# A Nanobody Against a Molluscan Phosphodiesterase, Trial by Trial

Target, a phosphodiesterase from Mollusca (possibly one domain of it): MGNGSSFEQAKTVFLEINGKEEKIIFSRHTSSRDIHELIAQAANVNKHAIITLRDRNGAHVSVSPTMPQNTSANPYKVHAKDPPAPTGKI

Starting nanobody, the binder, with residues numbered sequentially along the chain: EVQLQESGGGLVQAGGSLRLSCAASGSTSRILFTGWYRQAPGKQREVVAVIHSNGLTVYVDSVKGRFTISRDNAKNTVYLQMNSLKPEDTAVYYCNVNLGGSRNPEEWGKGTLVTVSS

The two are predicted to dock like this:
């Protein structure tokens, strides 16, 4: 029997944002940019915010469609900060 | 609190189409995403399609290209347009909303049965 995982087409990722638990759902076809925007939306920050994810051991987790699925007991900790100010832009 | 009312299920021949509706009422302003899930007899409930409040959609591969999830913000209603239906799509379809917050609450509808005959 071919092995697609029970969640092969949709992945739920649990986040801790400012002490609150949130979750996002996406597929392997969702771009890293779109996943970043989902995290920014859940964190109620600008979509251009710099976002860092860390697992329970403090290791960096890359924002990508291939990021590991986790559980609500072990959410990825989210830190978001303002993007650098744009220079000479409009 | 959010209340969900699904509608649009029924019996349809293979190759046919149905549109499911999920009308949300109550405290809808904090909905982060709305999803359609389904449960066939003897199987666990699985996600089918999700629409996020920013408009991003997610589909499982088995329905991609055949099903379309959409939202009418004026009616607080999310739709699932199901085309090219197959007997394998037979299930109870549930609407679910995820509400942002400290406990990340969700609400489920009561479900609507879709039967696809060959």
């Amino acid at each position: 029997m071919g092995n697609g995982s029970s969640f092969e087409q949709a992945k739920t990722v649990f986040l801790e944002i400012n002490g609150k638990e949130e979750k996002i759902i996406f597929s392997r076809h969702t771009s890293s940019r779109d996943i970043h925007e989902l995290i920014a939306q859940a964190a109620n920050v600008n979509k251009h915010a710099i976002i860092t994810l860390r697992d329970r051991n403090g290791a960096h987790v890359s924002v990508s469609p291939t990021m590991p699925q986790n559980t609500s007991a072990n959410p990825y900790k989210v830190h978001a900060k303002d993007p650098p100010a744009p220079t000479g832009k409009i | 609190e959010v209340q969900l009312q699904e509608s649009g299920g029924g019996l349809v021949q293979a190759g046919g189409s149905l549109r499911l509706s999920c009308a949300a009422s109550g405290s809808t302003s904090r909905i982060l995403f709305t999803g359609w899930y389904r449960q066939a007899p003897g199987k666990q409930r699985e996600v089918v399609a999700v629409i996020h409040s920013n408009g991003l959609t997610v589909y499982v591969d088995s329905v991609k290209g055949r099903f379309t999830i959409s939202r009418d913000n004026a009616k607080n209603t999310v739709y699932l347009q199901m085309n090219s239906l197959k007997p394998e799509d037979t299930a109870v379809y549930y609407c679910n909303v995820n509400l942002g917050g400290s406990r990340n609450p969700e609400e489920w509808g009561k479900g609507t049965l879709v039967t696809v005959s060959s």

Every structure and every change in binding described here is computed: a structure prediction model judged the interfaces, and nothing was measured in the lab.

## Trial 1: N104→E

The first mutation is N104→E, in the binder's CDR3 loop. In the starting design, which is also the first working design, N104 has no lasting contact with the target. The swap replaces a neutral amide with a negatively charged side chain.

The mutation is predicted to be neutral, so the working design stays as it was. E104 only grazes the target's K23, while the binder's E106 loses its salt bridge to that same lysine. Nearby, G101 and S102 pick up hydrogen bonds to target E21, and S102 also reaches F14. A plausible reading is that these gains and the lost salt bridge roughly cancel.

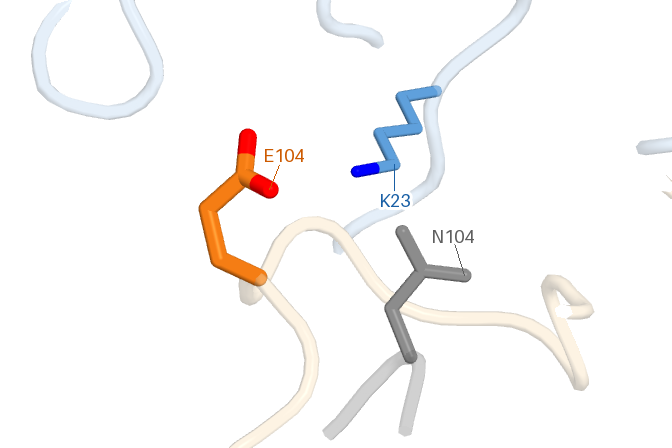
Close-up of N104→E near target K23, with the old side chain in gray, the new one in orange and the target's residues in blue. The close-ups each come from a single predicted structure, whose polar contacts are dashed; a bond that most other predictions lack is treated as absent in the text.

## Trial 2: L56→I

L56 sits in CDR2, where it rests against D34 and L38 on a helix of the target. L56→I keeps the side chain greasy and the same size, but moves its branch point closer to the backbone.

Predicted affinity drops sharply, and L56 stays. The model does not settle on a placement for the variant, so there are no new contacts to read. The change in shape may matter here, since neither size nor polarity has changed.

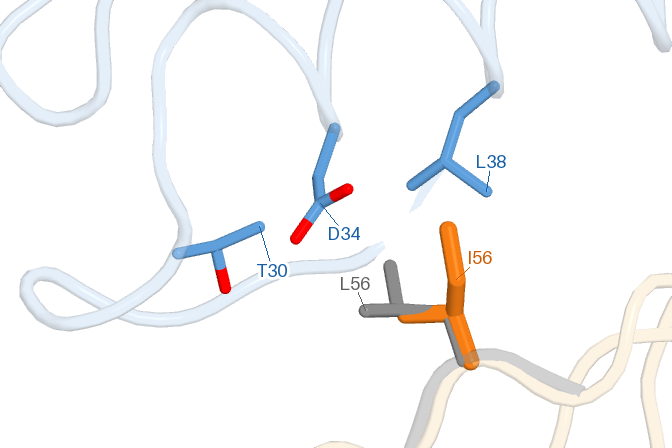
Close-up of L56→I, with the variant laid onto the earlier design's pose, beside target T30, D34 and L38.

## Trial 3: N54→Y

Also in CDR2, N54 lies against Q41 near the end of the same target helix. N54→Y trades a compact amide for a large aromatic ring.

This one is predicted to be strongly deleterious, and the working design keeps N54. Again the model finds no reliable arrangement for the variant. The ring is probably too bulky for a spot that a small polar side chain fills.

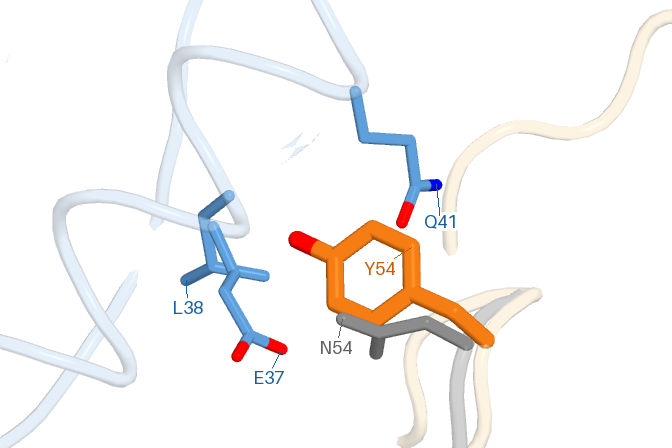
Close-up of N54→Y, with the variant laid onto the earlier design's pose, beside target E37, L38 and Q41.

## Trial 4: N98→V

N98, at the start of CDR3, touches K23 on a strand of the target. N98→V removes the polar amide and leaves a small hydrophobic side chain.

The variant ranks much worse, so N98 is retained. Its pose is too uncertain to show what replaces the old contact. One likely factor is that valine offers nothing polar to a charged lysine.

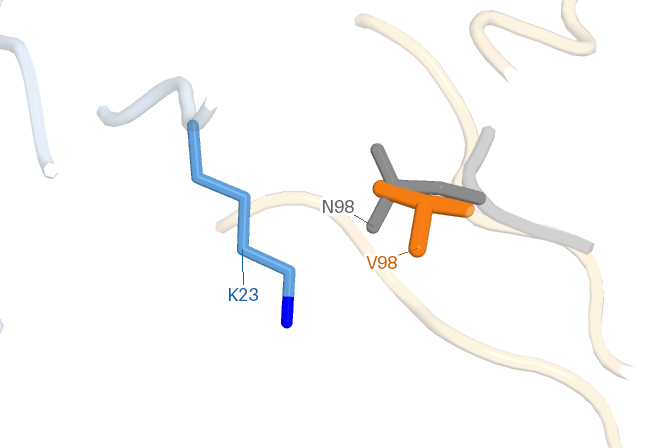
Close-up of N98→V beside target K23.

## Trial 5: V58→A

V58, in CDR2, makes hydrophobic contact with the target's F26. V58→A keeps the nonpolar character but trims the side chain to a single methyl group.

Predicted affinity is far lower, and the valine remains in the working design. No dependable pose emerges for the variant. Alanine probably leaves too little surface to cover the phenylalanine.

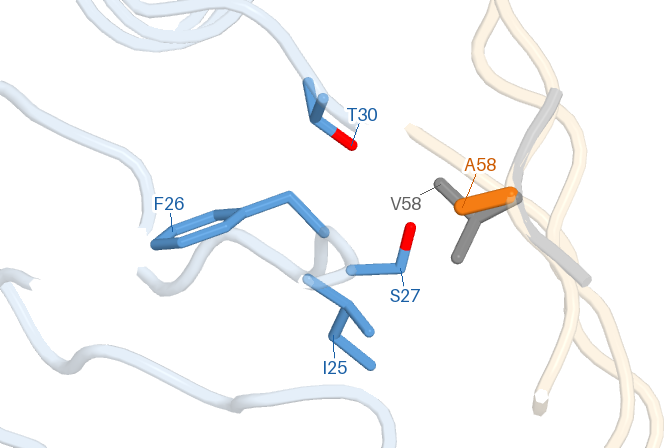
Close-up of V58→A beside target I25, F26, S27 and T30.

## Trial 6: S53→I

In CDR2, S53 hydrogen-bonds to target Q41. S53→I substitutes a larger, purely hydrophobic side chain.

The mutation is predicted to bind worse, and S53 stays. I53 still leans on Q41, but the hydrogen bond is gone. Isoleucine cannot satisfy a polar glutamine as serine does, which probably accounts for at least part of the loss.

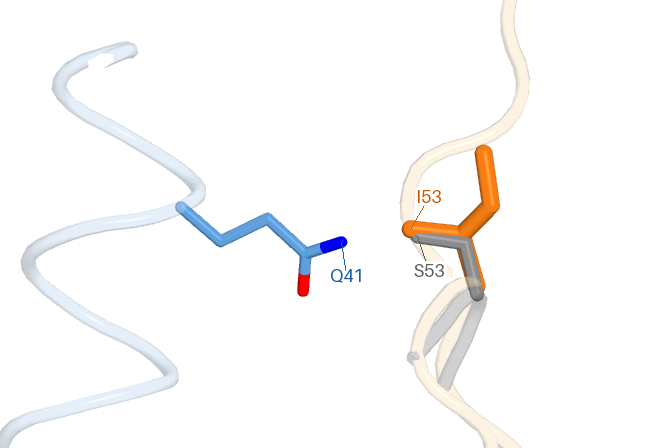
Close-up of S53→I beside target Q41.

## Trial 7: G101→N

G101 is a CDR3 glycine whose backbone hydrogen-bonds to target E22. G101→N adds a polar side chain where there was none.

The change ranks worse, and the working design does not take it up. N101 keeps the backbone hydrogen bond to E22, so that contact cannot explain the result. Elsewhere, the binder's V60 loses its contact with target Q9. The added bulk may disturb the fit, though the contacts don't show how.

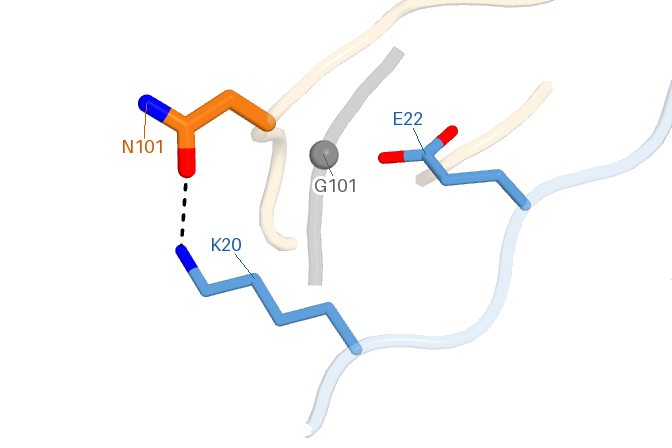
Close-up of G101→N beside target K20 and E22.

## Trial 8: L56→D, S102→L and E106→P

Three mutations arrive together. L56→D puts a negative charge where a leucine meets D34 and L38. S102→L enlarges a CDR3 residue that has no lasting target contact. E106→P removes the acid that forms a salt bridge with K23.

As a set, they are predicted to be strongly deleterious, and all three are dropped. None of the new side chains is placed reliably. D56 would bring a negative charge toward the target's own D34, which may hurt, but the trial cannot divide the blame.

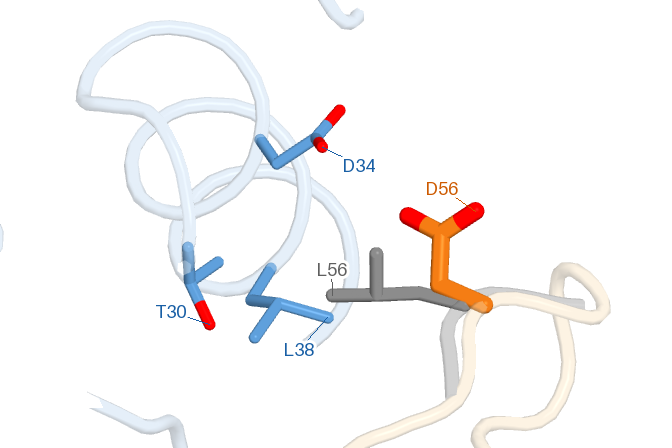
Close-up of L56→D, with the variant laid onto the earlier design's pose, beside target T30, D34 and L38.

## Trial 9: S53→R, L56→I and R103→G

This trial combines S53→R, L56→I and R103→G. In the working design, S53 hydrogen-bonds to Q41, L56 contacts D34 and L38, and R103, in CDR3, has no steady partner on the target.

Together they are predicted to be beneficial, and the working design now carries R53, I56 and G103. I56 keeps the contacts with D34 and L38, while R53 touches Q41 only lightly. The backbone of G103 hydrogen-bonds to E21, and the unchanged N104 now reaches F14, E21 and K23. Glycine's small size may let CDR3 come closer to the strand. The gain belongs to the set, because L56→I fared very badly alone in Trial 2 and the other two are not tested singly.

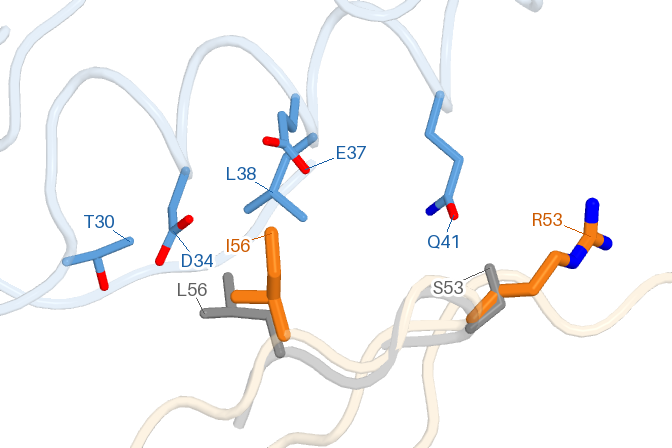
Close-up of L56→I and S53→R beside target T30, D34, E37, L38 and Q41.

## Trial 10: V50→L

V50, in CDR2, makes hydrophobic contact with I25 on the target strand. V50→L lengthens the side chain without changing its chemistry.

Predicted affinity decreases, so V50 is kept. L50 still meets I25, but H52 loses its contact with that residue, and N104 no longer reaches F14. The longer side chain may be crowding its neighbors.

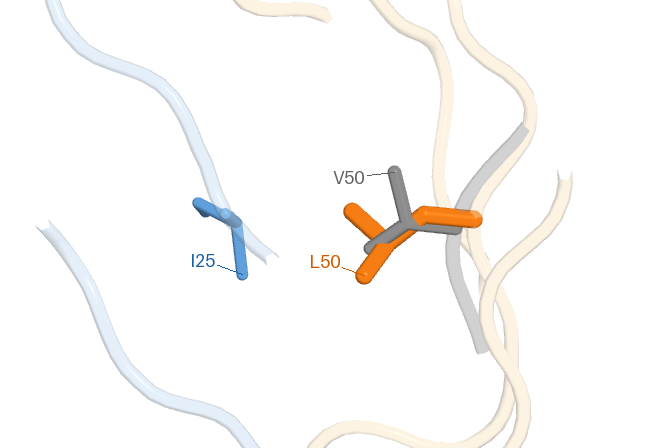
Close-up of V50→L beside target I25.

## Trial 11: N104→F

Position 104 comes up again, now in the newer working design, where N104 touches F14 and K23 and hydrogen-bonds to E21. N104→F gives up the polar amide for an aromatic ring.

The variant is predicted to bind better, and F104 joins the working design. The ring lies against F14, E21, E22, K23 and S72, a wider patch than asparagine covered. Its larger nonpolar surface is the likely advantage, particularly beside another phenylalanine. K64 also gains a contact with H29, while N98 loses its contact with K23, so that contact is evidently not indispensable in this context.

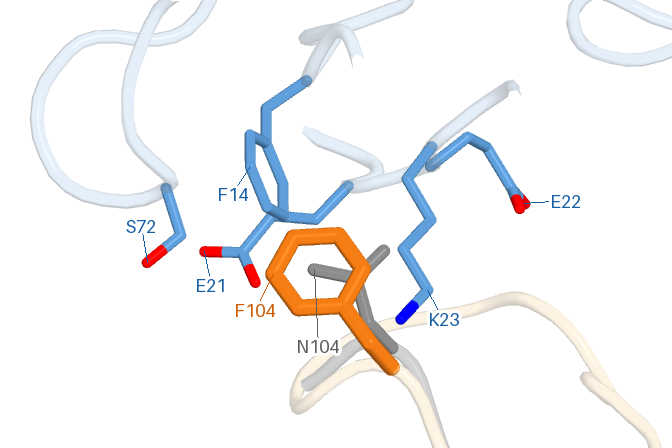
Close-up of N104→F beside target F14, E21, E22, K23 and S72.

## Trial 12: Y59→W, G101→F and S102→G

Another triple: Y59→W in CDR2, with G101→F and S102→G in CDR3. Before the change, Y59 lightly touches S27, the backbone of G101 hydrogen-bonds to E22, and S102 makes slight contact with E21.

The combination ranks worse, and none of it is carried forward. W59 gains a backbone hydrogen bond to S27, but F101 and G102 hold no steady contact with the target. Losing CDR3's grip on the strand probably outweighs the gain in CDR2, although the three effects cannot be separated.

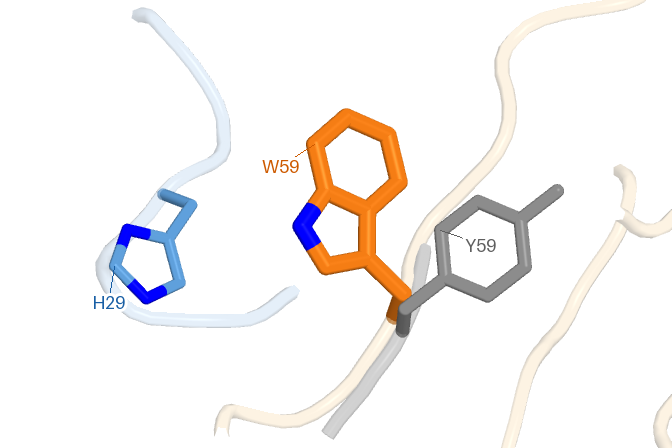
Close-up of Y59→W beside target H29.

## Trial 13: F33→W

F33, in CDR1, rests against K23 and I25. F33→W keeps an aromatic side chain but makes it larger.

Predicted affinity is much lower, and F33 stays. W33 shifts its contacts to I24, I25 and L38, leaving K23. Aromatic character alone is evidently not enough, and the bigger ring system may not fit the space phenylalanine occupies.

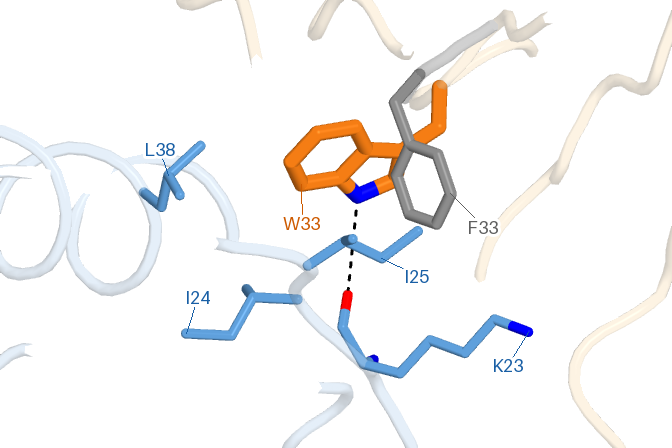
Close-up of F33→W beside target K23, I24, I25 and L38.

## Trial 14: G103→T

G103, which came in with Trial 9, hydrogen-bonds to E21 through its backbone. G103→T adds a branched side chain.

The mutation is predicted to be strongly deleterious, and the glycine is kept. T103 has no steady contact with the target, and G101 loses its backbone hydrogen bond to E22 as well. N98 regains K23, but that does not make up the difference. Threonine's bulk and reduced flexibility may keep the loop from lying close to the strand.

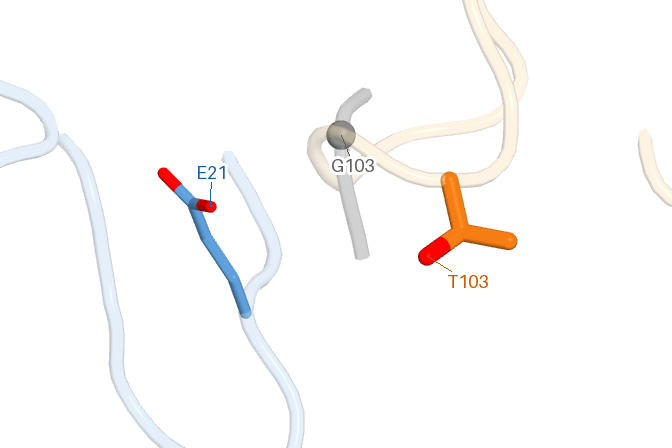
Close-up of G103→T beside target E21.

## Trial 15: F104→R

F104 now covers F14, E21, E22, K23 and S72. F104→R replaces the ring with a long, positively charged side chain.

The variant is predicted to bind worse than the working design, which keeps F104. R104 finds no lasting contact, even with two glutamates nearby. The loss of aromatic surface is the simplest explanation, and repulsion from K23 could add to it.

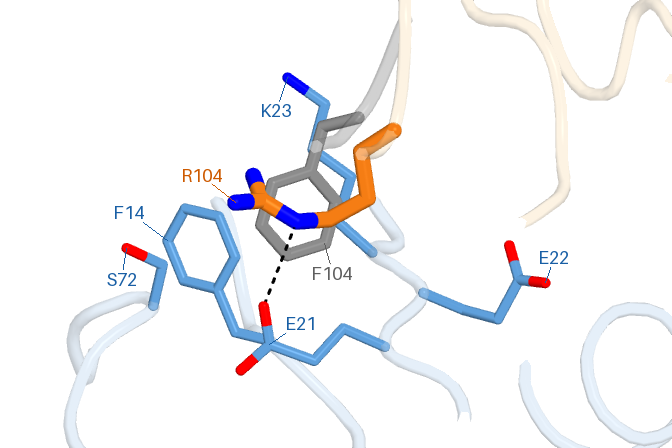
Close-up of F104→R beside target F14, E21, E22, K23 and S72.

## Trial 16: F33→R, N54→S and V58→Y

Three mutations again: F33→R in CDR1, with N54→S and V58→Y in CDR2. F33 rests on K23 and I25, N54 touches Q41 and hydrogen-bonds to it through its backbone, and V58 contacts F26 and S27.

The set ranks far worse, and the working design is unchanged. No trustworthy placement emerges for any of the three. R33 would put a positive charge near K23, a likely problem, but its share of the loss can't be isolated.

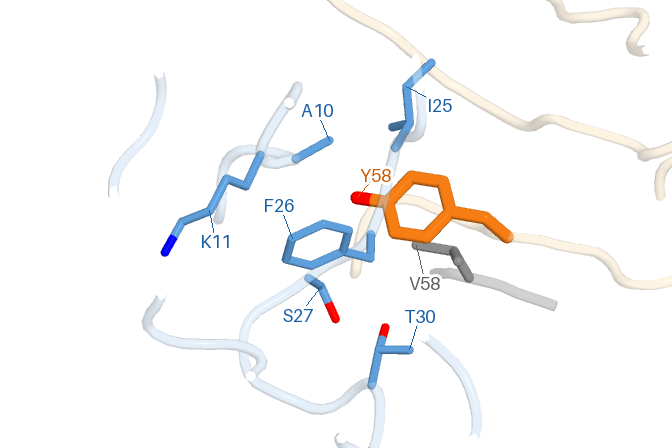
Close-up of V58→Y beside target A10, K11, I25, F26, S27 and T30.

## Trial 17: N54→D

N54→D is tried next. It preserves the size of the side chain that touches Q41 but gives it a negative charge.

Predicted affinity falls, so N54 remains. D54 retains both the contact with Q41 and the backbone hydrogen bond. What is new is its closeness to target E37, and repulsion between the two negative charges is the probable cost.

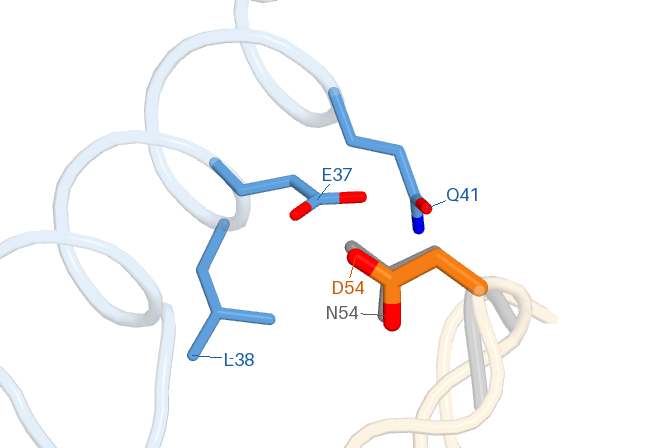
Close-up of N54→D beside target E37, L38 and Q41.

## Trial 18: H52→Y

H52, in CDR2, uses its side chain to hydrogen-bond to the backbone of I25, and it also contacts I25 and L38. H52→Y brings in a larger aromatic side chain that can still hydrogen-bond.

The mutation is predicted to be beneficial, and Y52 enters the working design. The hydrogen bond to I25 and the contact with L38 persist. L32 and Y59 gain backbone hydrogen bonds to Q41 and S27, and I56 now reaches E37, while V50 loses its contact with I25. Tyrosine probably suits the site because it pairs a polar group with a broad ring.

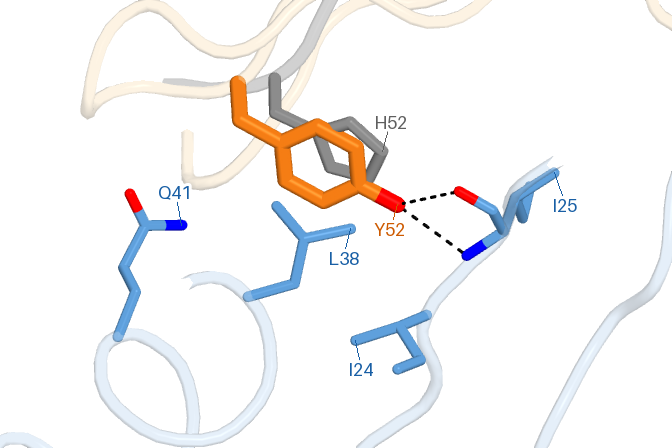
Close-up of H52→Y beside target I24, I25, L38 and Q41.

## The final design

The best design overall is the one that emerges from Trial 18. It differs from the start by H52→Y, S53→R, L56→I, R103→G and N104→F, and is predicted to bind far better.

Final nanobody sequence: EVQLQESGGGLVQAGGSLRLSCAASGSTSRILFTGWYRQAPGKQREVVAVIYRNGITVYVDSVKGRFTISRDNAKNTVYLQMNSLKPEDTAVYYCNVNLGGSGFPEEWGKGTLVTVSS

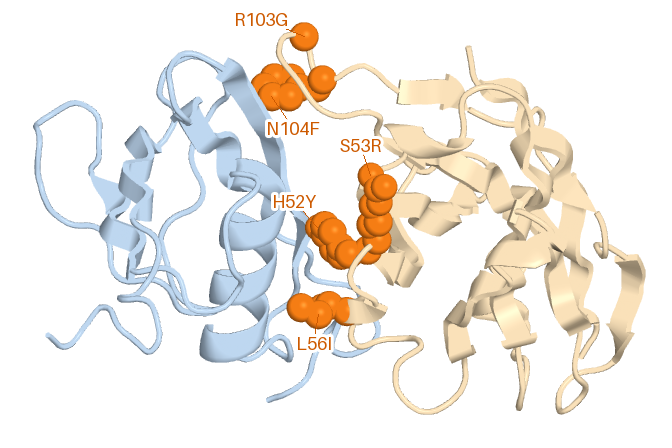
The whole final complex, with the target in pale blue, the binder in pale orange and the side chains that differ from the start as orange spheres.

## What this target wants from a binder

The predictions favor a nanobody that lines one target strand, roughly E21 to F26, and reaches across to the helix residues D34 to Q41.

Against the strand, position 33 favors phenylalanine: tryptophan is predicted to be much worse, and arginine appears only in a failed set. Position 58 needs more bulk than alanine, and valine serves it well. At position 50, valine is preferred to leucine. Position 52 favors tyrosine, which keeps histidine's hydrogen bond to the strand.

Facing the helix, position 54 favors a small, neutral amide. Tyrosine and aspartate both rank worse there, and serine fails in company. Negative charge is a risk on this side because D34 and E37 are already acidic. Position 56 favors a branched hydrophobic residue, but isoleucine is predicted to work only alongside other changes. At position 53, isoleucine looks poor, while arginine's own contribution remains unknown.

In CDR3, position 104 rewards a broad aromatic surface; phenylalanine outranks both asparagine and arginine in the later design. Glycine is the safest choice at 101 and 103, where backbone hydrogen bonds meet the strand and added side chains go with worse predictions. Asparagine at 98 is preferred to valine, even though its contact with K23 comes and goes.

The broader lesson is to match shape as well as chemistry, and to retest a mutation when its surroundings change.